# Mutational analysis of a minibinder for a CopG family transcriptional regulator

The target is a CopG family transcriptional regulator from a Bacteroidales bacterium, possibly a single domain of it: MEKRIGTISIVIYNRAMAERVNKLISCYGDCVLARQGLPFADRGIFIITLVVEASSDKINALTGSLGRLENVEVKSILSKIKTVQS

The starting design is a 91-residue minibinder: SRLEDRVLREVLRFLEERGYKATVTLIEQPDSLFVLIRADKPIPKSVRRRLAEIASEIFGMPPVKPGEVKEPMMAVFFFPGKFVRRIKEAQ

This is the structural model for those sequences.
Amino acid sequence: MEKRIGTISIVIYNRAMAERVNKLISCYGDCVLARQGLPFADRGIFIITLVVEASSDKINALTGSLGRLENVEVKSILSKIKTVQS
Amino acid sequence: SRLEDRVLREVLRFLEERGYKATVTLIEQPDSLFVLIRADKPIPKSVRRRLAEIASEIFGMPPVKPGEVKEPMMAVFFFPGKFVRRIKEAQ
Repeated sequence: MEKRIGTISIVIYNRAMAERVNKLISCYGDCVLARQGLPFADRGIFIITLVVEASSDKINALTGSLGRLENVEVKSILSKIKTVQS
Repeated sequence: SRLEDRVLREVLRFLEERGYKATVTLIEQPDSLFVLIRADKPIPKSVRRRLAEIASEIFGMPPVKPGEVKEPMMAVFFFPGKFVRRIKEAQ
């Protein structure tokens, strides 16, 4: 399967779910290139954005597993990508 | 955009001048932008700081804290969406 680069934004509405989200992400650690977390502690909302490189099947599996979690929203948005190399 | 092309060029040039073979990827979302770097050897913290400064200066914003990366030869910088709109409009 051809791999693609994309981003997955994960919104967590309950602090207790952050550990479960992190455990799920670690199951796909091979395809997660980078992650950025943004805490909104005053509102009890946490946002994790992942940069992934994986087949569509793997991306769908990860987003599906995350999306089944209570108090978790997942958005997978195809990105406009521009690359240069030496 | 001219700023995006400039960031890609200047970041790659900085890395090449220091002996890196690297790929610089710009990942554009509707309301955010990431600069992802993958190099042939580890990127020290001092070099990551300089790269963040280069990109931030070109985009006209303060550097954000670097994200966590899978391997030490990678770096990522996140730029929030209100600045992305300004970058697109600067064309």

The binder's first strand pairs through its backbone with the target's C-terminal segment, from Lys80 to Ser86, which the binder's first helix also touches. Binder side chains lie across the target's sheet at Ile5, Thr7, Thr49, Val51 and Glu53, and a long binder loop follows target residues Leu33 to Gln36.

All structures here are models, and every statement about binding is a prediction computed from them, not a measurement. Each candidate is compared with the parent sequence, the best design up to that point.

## 1. Gln29Glu

Gln29Glu, in the binder's first strand, is predicted to improve binding. Glutamine hydrogen-bonds to target Thr7 and rests against it. Glutamate does the same while adding a hydrogen bond to target Ser79 and packing against Ile77 and Ser79. A carboxylate is a good acceptor for hydroxyl groups, which probably explains the gain. This candidate becomes the parent sequence.

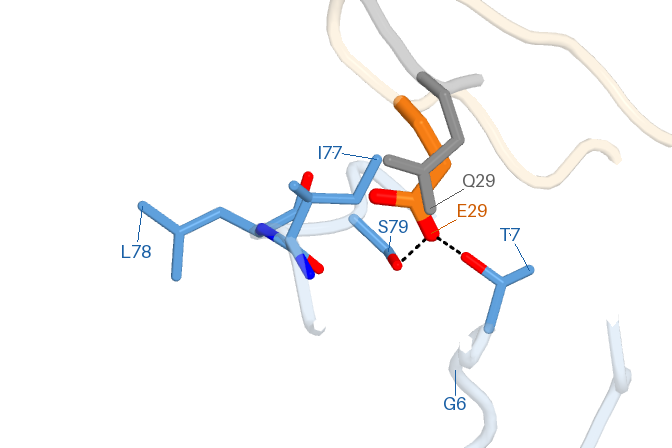
Gln29Glu near target Thr7, Ile77 and Ser79, with the old side chain gray, the new one orange and target residues blue. Each close-up shows one of several predicted models, with close polar atoms joined by dashes; only those that persist from model to model count as bonds in the text.

## 2. Glu29Asp, Arg38Ser and Met74His

With Glu29Asp, Arg38Ser and Met74His, predicted binding is much weaker. The shorter aspartate still bonds to target Thr7 but no longer reaches Ser79. Serine in the second strand gives up arginine's salt bridge with target Glu53, and histidine in the third only grazes target Leu33, where methionine packs. Any of these could contribute, and none is retained.

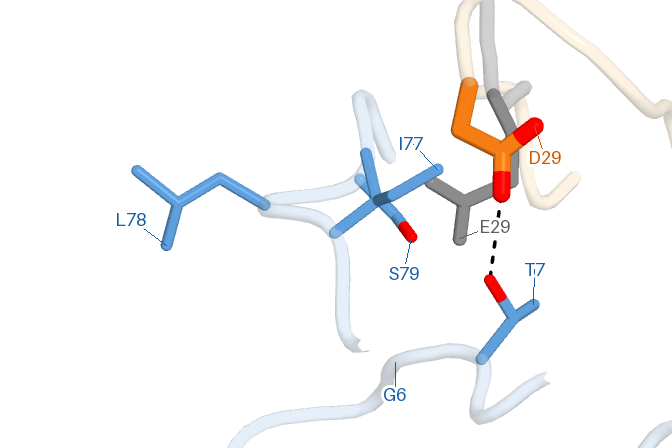
Glu29Asp beside target Thr7, Ile77 and Ser79.

## 3. Ala22Thr and Pro30Ser

Ala22Thr and Pro30Ser together bring a predicted loss. Threonine, in the first strand, preserves the backbone bonds to target Ser86. In the loop after that strand, serine loses proline's packing on target Ile77, while binder Glu29 trades its bond to target Ser79 for one to Ser9. The rigid proline may help position the glutamate. The parent sequence stands.

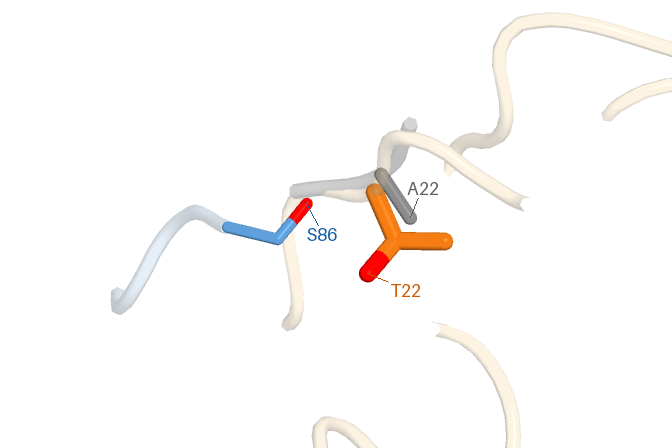
Ala22Thr next to target Ser86.

## 4. Glu28Leu and Phe34His

The candidate carrying Glu28Leu and Phe34His is predicted to bind more tightly. Leucine keeps the first strand's backbone bond to target Lys80 and extends its packing from Lys80 to Lys82, plausibly using the hydrocarbon stems of these lysines. Histidine, in the second strand, retains phenylalanine's contacts with target Thr7 and Val51 but not Thr49. Binder Glu4 also gains a salt bridge with target Lys82. The contributions cannot be separated, and both mutations are carried forward.

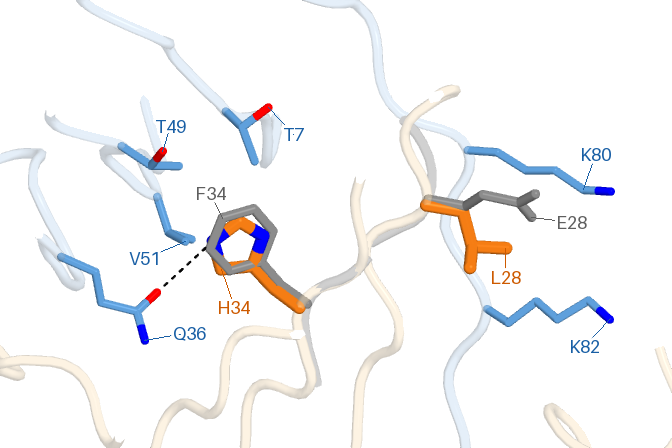
Phe34His and Glu28Leu with target Thr7, Thr49, Val51, Lys80 and Lys82.

## 5. Leu26Ile

Leu26Ile is predicted to impair binding. Either residue pairs with target Lys82 through the first strand's backbone. Nearby, however, binder Leu28 leaves that lysine and binder Glu29 loses its bond to target Ser79. The loss may therefore reflect a small shift of the strand in this model. Leucine stays.

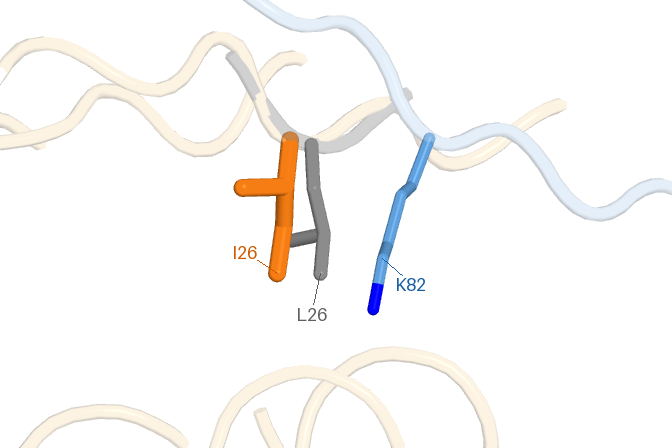
Leu26Ile opposite target Lys82.

## 6. Ala22Ser and Glu29Val

Ala22Ser with Glu29Val gives a large predicted loss. Serine makes the same backbone bonds to target Ser86 as alanine. Valine still touches target Ile77 and Ser79, but its nonpolar side chain cannot hydrogen-bond to Thr7 or Ser79, making it the likelier cause. Both mutations are dropped.

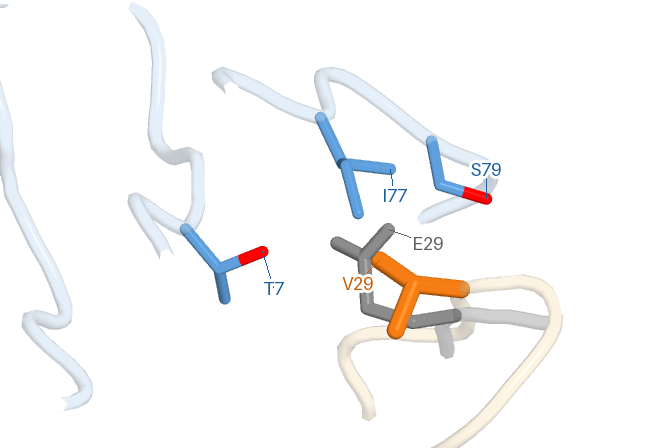
Glu29Val among target Thr7, Ile77 and Ser79.

## 7. Tyr20Glu and Ile27Val

After Tyr20Glu and Ile27Val, the binder is predicted to bind much more weakly. Loop residue 20 goes from brushing target Ser86 to forming a backbone hydrogen bond with it. In the first strand, valine keeps target Ile81 and touches Thr7, but loses isoleucine's contacts with Ile5 and Val51. Underfilling this hydrophobic patch is a plausible cost, although removing the tyrosine may also matter. The parent sequence is unchanged.

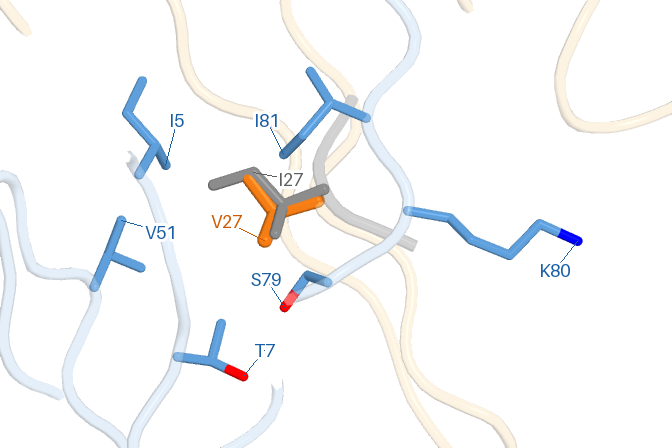
Ile27Val facing target Ile5, Thr7, Val51 and Ile81.

## 8. Ala22Glu and Phe77Leu

Predicted binding is weaker with Ala22Glu and Phe77Leu. The backbone bonds from position 22 to target Ser86 persist, and leucine in the third strand has the same marginal contact with target Gln36 as phenylalanine. Binder Leu28 loses its packing on target Lys82, but the mutated residues' own contacts do not explain the result. Neither mutation is kept.

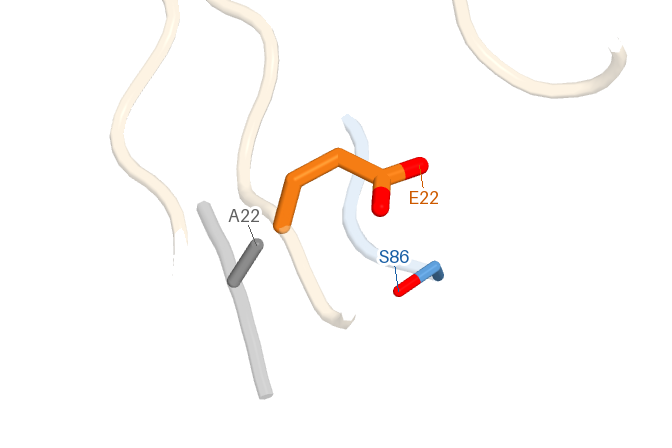
Ala22Glu next to target Ser86.

## 9. Lys21Tyr and Val24Ala

Combining Lys21Tyr and Val24Ala is predicted to impair binding. Like the lysine it replaces, the loop tyrosine only skims the target's C-terminus. Alanine maintains the first strand's backbone bond to target Val84. Binder Glu4 and Leu28 both lose hold of target Lys82, suggesting an indirect effect. The candidate is set aside.

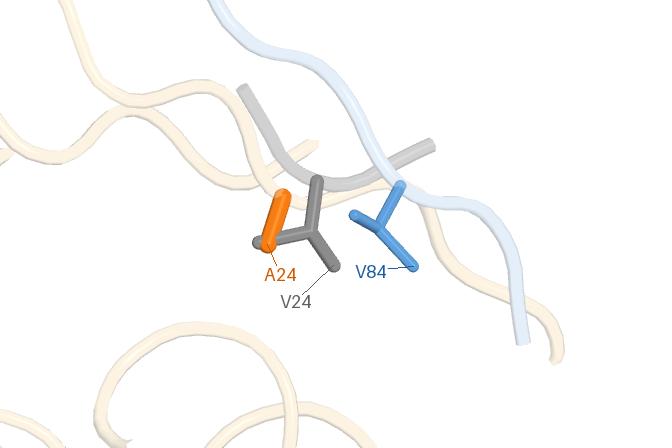
Val24Ala opposite target Val84.

## 10. Glu29Thr and Val69Asp

Glu29Thr and Val69Asp are predicted to impair binding severely. Threonine packs against target Thr7, Ile77 and Ser79 without making glutamate's hydrogen bonds, so a short polar side chain seems insufficient. In the long loop, aspartate loses valine's faint contact with target Leu33 and Ala34, and its charge may suit that nonpolar surface poorly. The parent sequence remains.

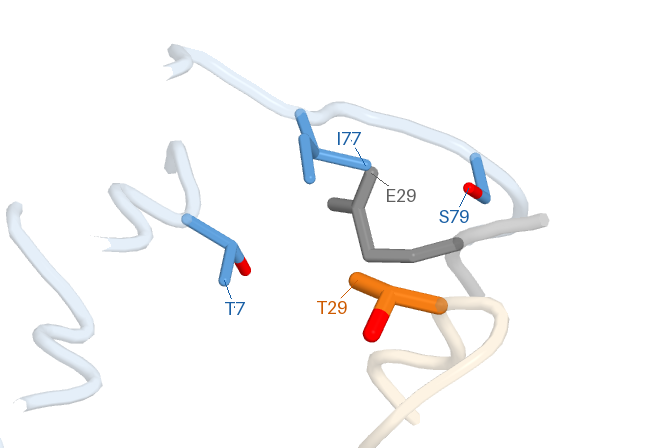
Glu29Thr among target Thr7, Ile77 and Ser79.

## 11. Thr23Ser and Lys65Gly

Thr23Ser and Lys65Gly yield a predicted gain. Serine in the first strand packs on target Gln85 as threonine does, and glycine in the long loop preserves the backbone bond to target Gln36. Binder Val64 newly packs against target Leu38. Glycine's flexibility may let the loop settle there, though neither mutation is tested alone. Both enter the parent sequence.

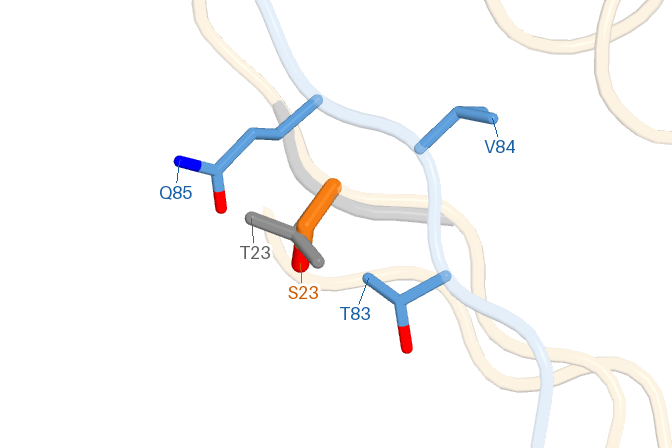
Thr23Ser alongside target Thr83, Val84 and Gln85.

## 12. Val24Leu and Val69Pro

The Val24Leu and Val69Pro candidate is predicted to bind more weakly. Leucine retains the backbone bond to target Val84, and proline remains at the fringe of target Leu33 and Ala34. Binder Leu12, in the first helix, loses target Val84 and gains Ser86, perhaps displaced by the larger residue 24. Both valines stay.

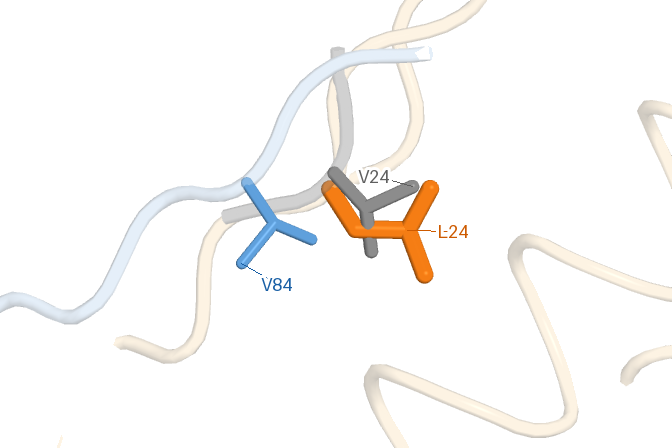
Val24Leu opposite target Val84.

## 13. Arg38Asn and Lys88Asn

With Arg38Asn and Lys88Asn, the predicted loss is large. Neutral, shorter asparagine cannot replace arginine's salt bridge to target Glu53, and in the third helix it forfeits lysine's packing on target Phe40. Candidate 2 also loses this bridge and fares badly, which suggests that it matters, although other mutations accompany both cases. Neither change is adopted.

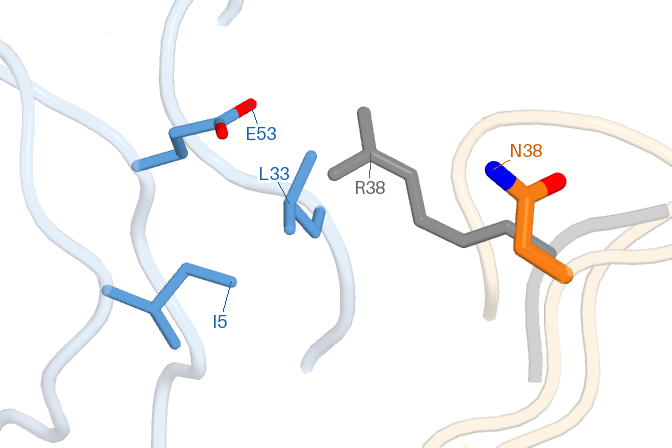
Arg38Asn near target Ile5, Leu33 and Glu53.

## 14. Asp31Ser

Asp31Ser is predicted to impair binding. Neither residue at this loop position contacts the target consistently, so the effect is presumably indirect. Binder Ile27 and His34 lose target Thr7, and His34 also loses Val51, while new packing appears around target Leu33 and Ala34. Aspartate, which may help shape the loop, is retained.

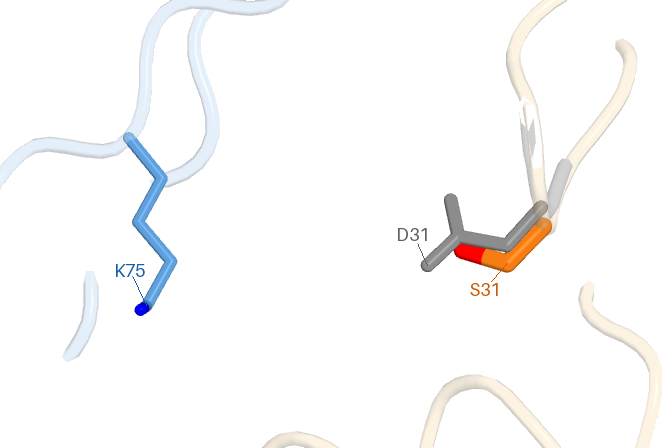
Asp31Ser with target Lys75.

## 15. Leu26Phe

Predicted binding is weaker with Leu26Phe. The backbone bond to target Lys82 survives, but the aromatic ring finds no target partner, and binder Glu4 loses its salt bridge to that lysine. These contacts offer no firm explanation, and the parent sequence keeps leucine.

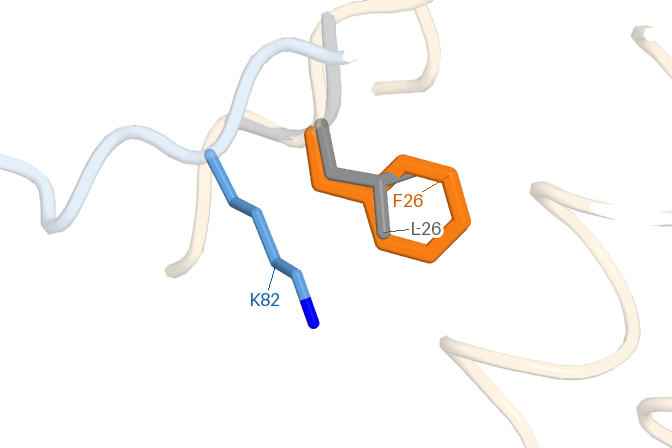
Leu26Phe opposite target Lys82.

## 16. Leu26Ile

Leu26Ile, on the present parent sequence, leaves predicted binding about the same. The backbone bond to target Lys82 holds and binder Glu4 again loses its salt bridge, so that loss alone is unlikely to explain candidate 15. Unlike in candidate 5, binder Leu28 and Glu29 keep their contacts, suggesting that isoleucine's cost depends on context. It is not carried forward.

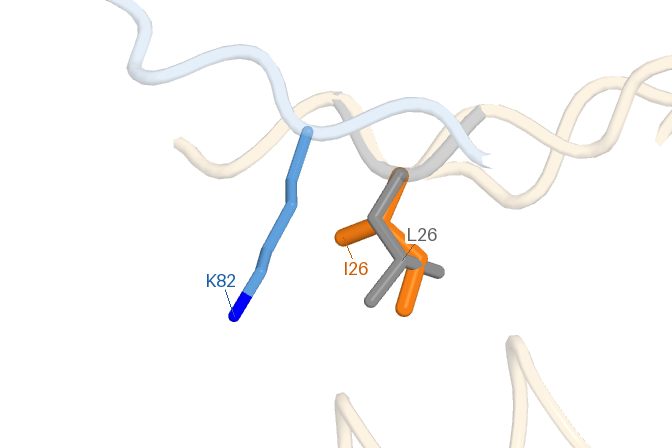
Leu26Ile beside target Lys82.

## 17. Met74Ile

Met74Ile, in the third strand, is predicted to improve binding. Isoleucine has less contact with target Leu33 than methionine, but binder Leu36 now packs against target Ile5 and Leu33. The branched, strand-favoring residue may help by organizing nearby side chains. It joins the parent sequence.

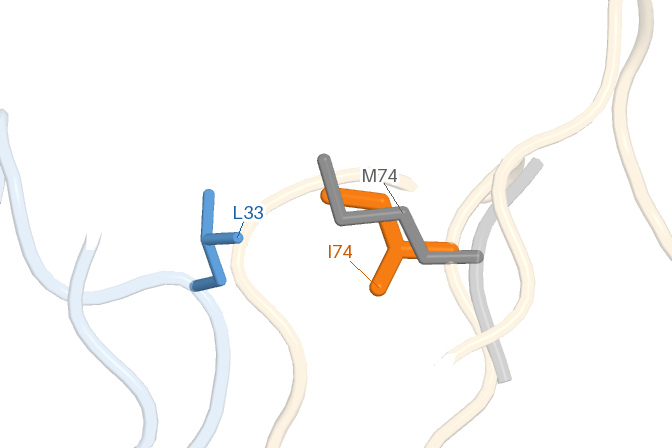
Met74Ile near target Leu33.

## 18. Val64Leu, Gly67Ser and Val76His

Together, Val64Leu, Gly67Ser and Val76His are predicted to make the binder bind more tightly. In the long loop, leucine keeps the packing on target Leu38 and adds a backbone bond to Gln36, while serine turns glycine's glancing contact with Gln36 into a hydrogen bond. In the third strand, histidine reaches target Val51 as well as Ala34. These additions apparently outweigh binder His34's lost contacts with target Thr49 and binder Leu36's with target Ile5. All three mutations are kept, with no way to apportion credit.

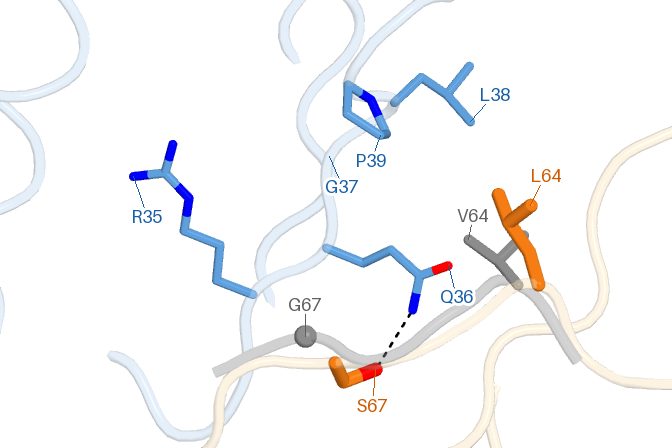
Val64Leu and Gly67Ser along target Arg35, Gln36 and Leu38.

## The final design

Candidate 18 is the best design overall, with a confidently modeled interface and much stronger predicted binding than the starting design. It carries Thr23Ser, Glu28Leu, Gln29Glu, Phe34His, Val64Leu, Lys65Gly, Gly67Ser, Met74Ile and Val76His.

Its sequence is: SRLEDRVLREVLRFLEERGYKASVTLILEPDSLHVLIRADKPIPKSVRRRLAEIASEIFGMPPLGPSEVKEPMIAHFFFPGKFVRRIKEAQ

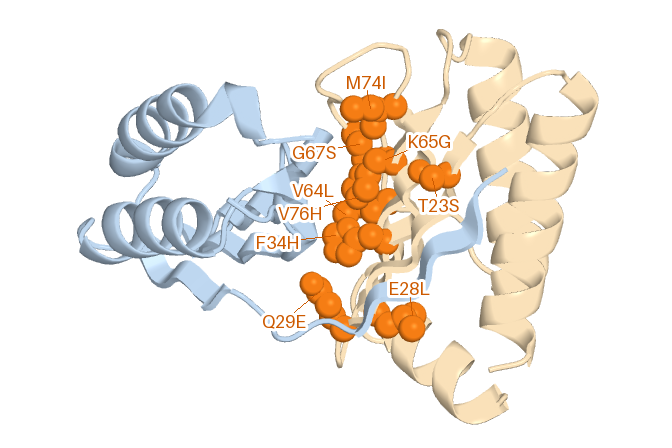
The final complex, with the target pale blue, the binder pale orange and side chains that differ from the start as orange spheres.

## What the target asks of a binder

The predictions favor a binder strand whose positions 22, 24, 26 and 28 pair with the backbone of target Ser86, Val84, Lys82 and Lys80. The best-supported side chain is glutamate at 29, long enough to hydrogen-bond to both target Thr7 and Ser79. Arginine at 38 supplies a charged partner for target Glu53, and acidic residues at 4 and 5 meet target Lys82.

The favored packing uses isoleucine at 27 against target Ile5, Val51 and Ile81, leucine at 28 along the target lysines, isoleucine at 74 near target Leu33, and histidines at 34 and 76 over target Val51. The long loop does best with leucine at 64, glycine at 65 and serine at 67, engaging target Gln36 and Leu38. Except for isoleucine at 74, these preferences rest on combined mutations.

The predictions argue against shortening residues 27, 29 or 38, placing phenylalanine at 26, or disturbing the loop at Pro30 and Asp31. They also give no reason to replace Ala22 or Val24, since every candidate that does so is predicted to bind more weakly despite keeping their backbone bonds.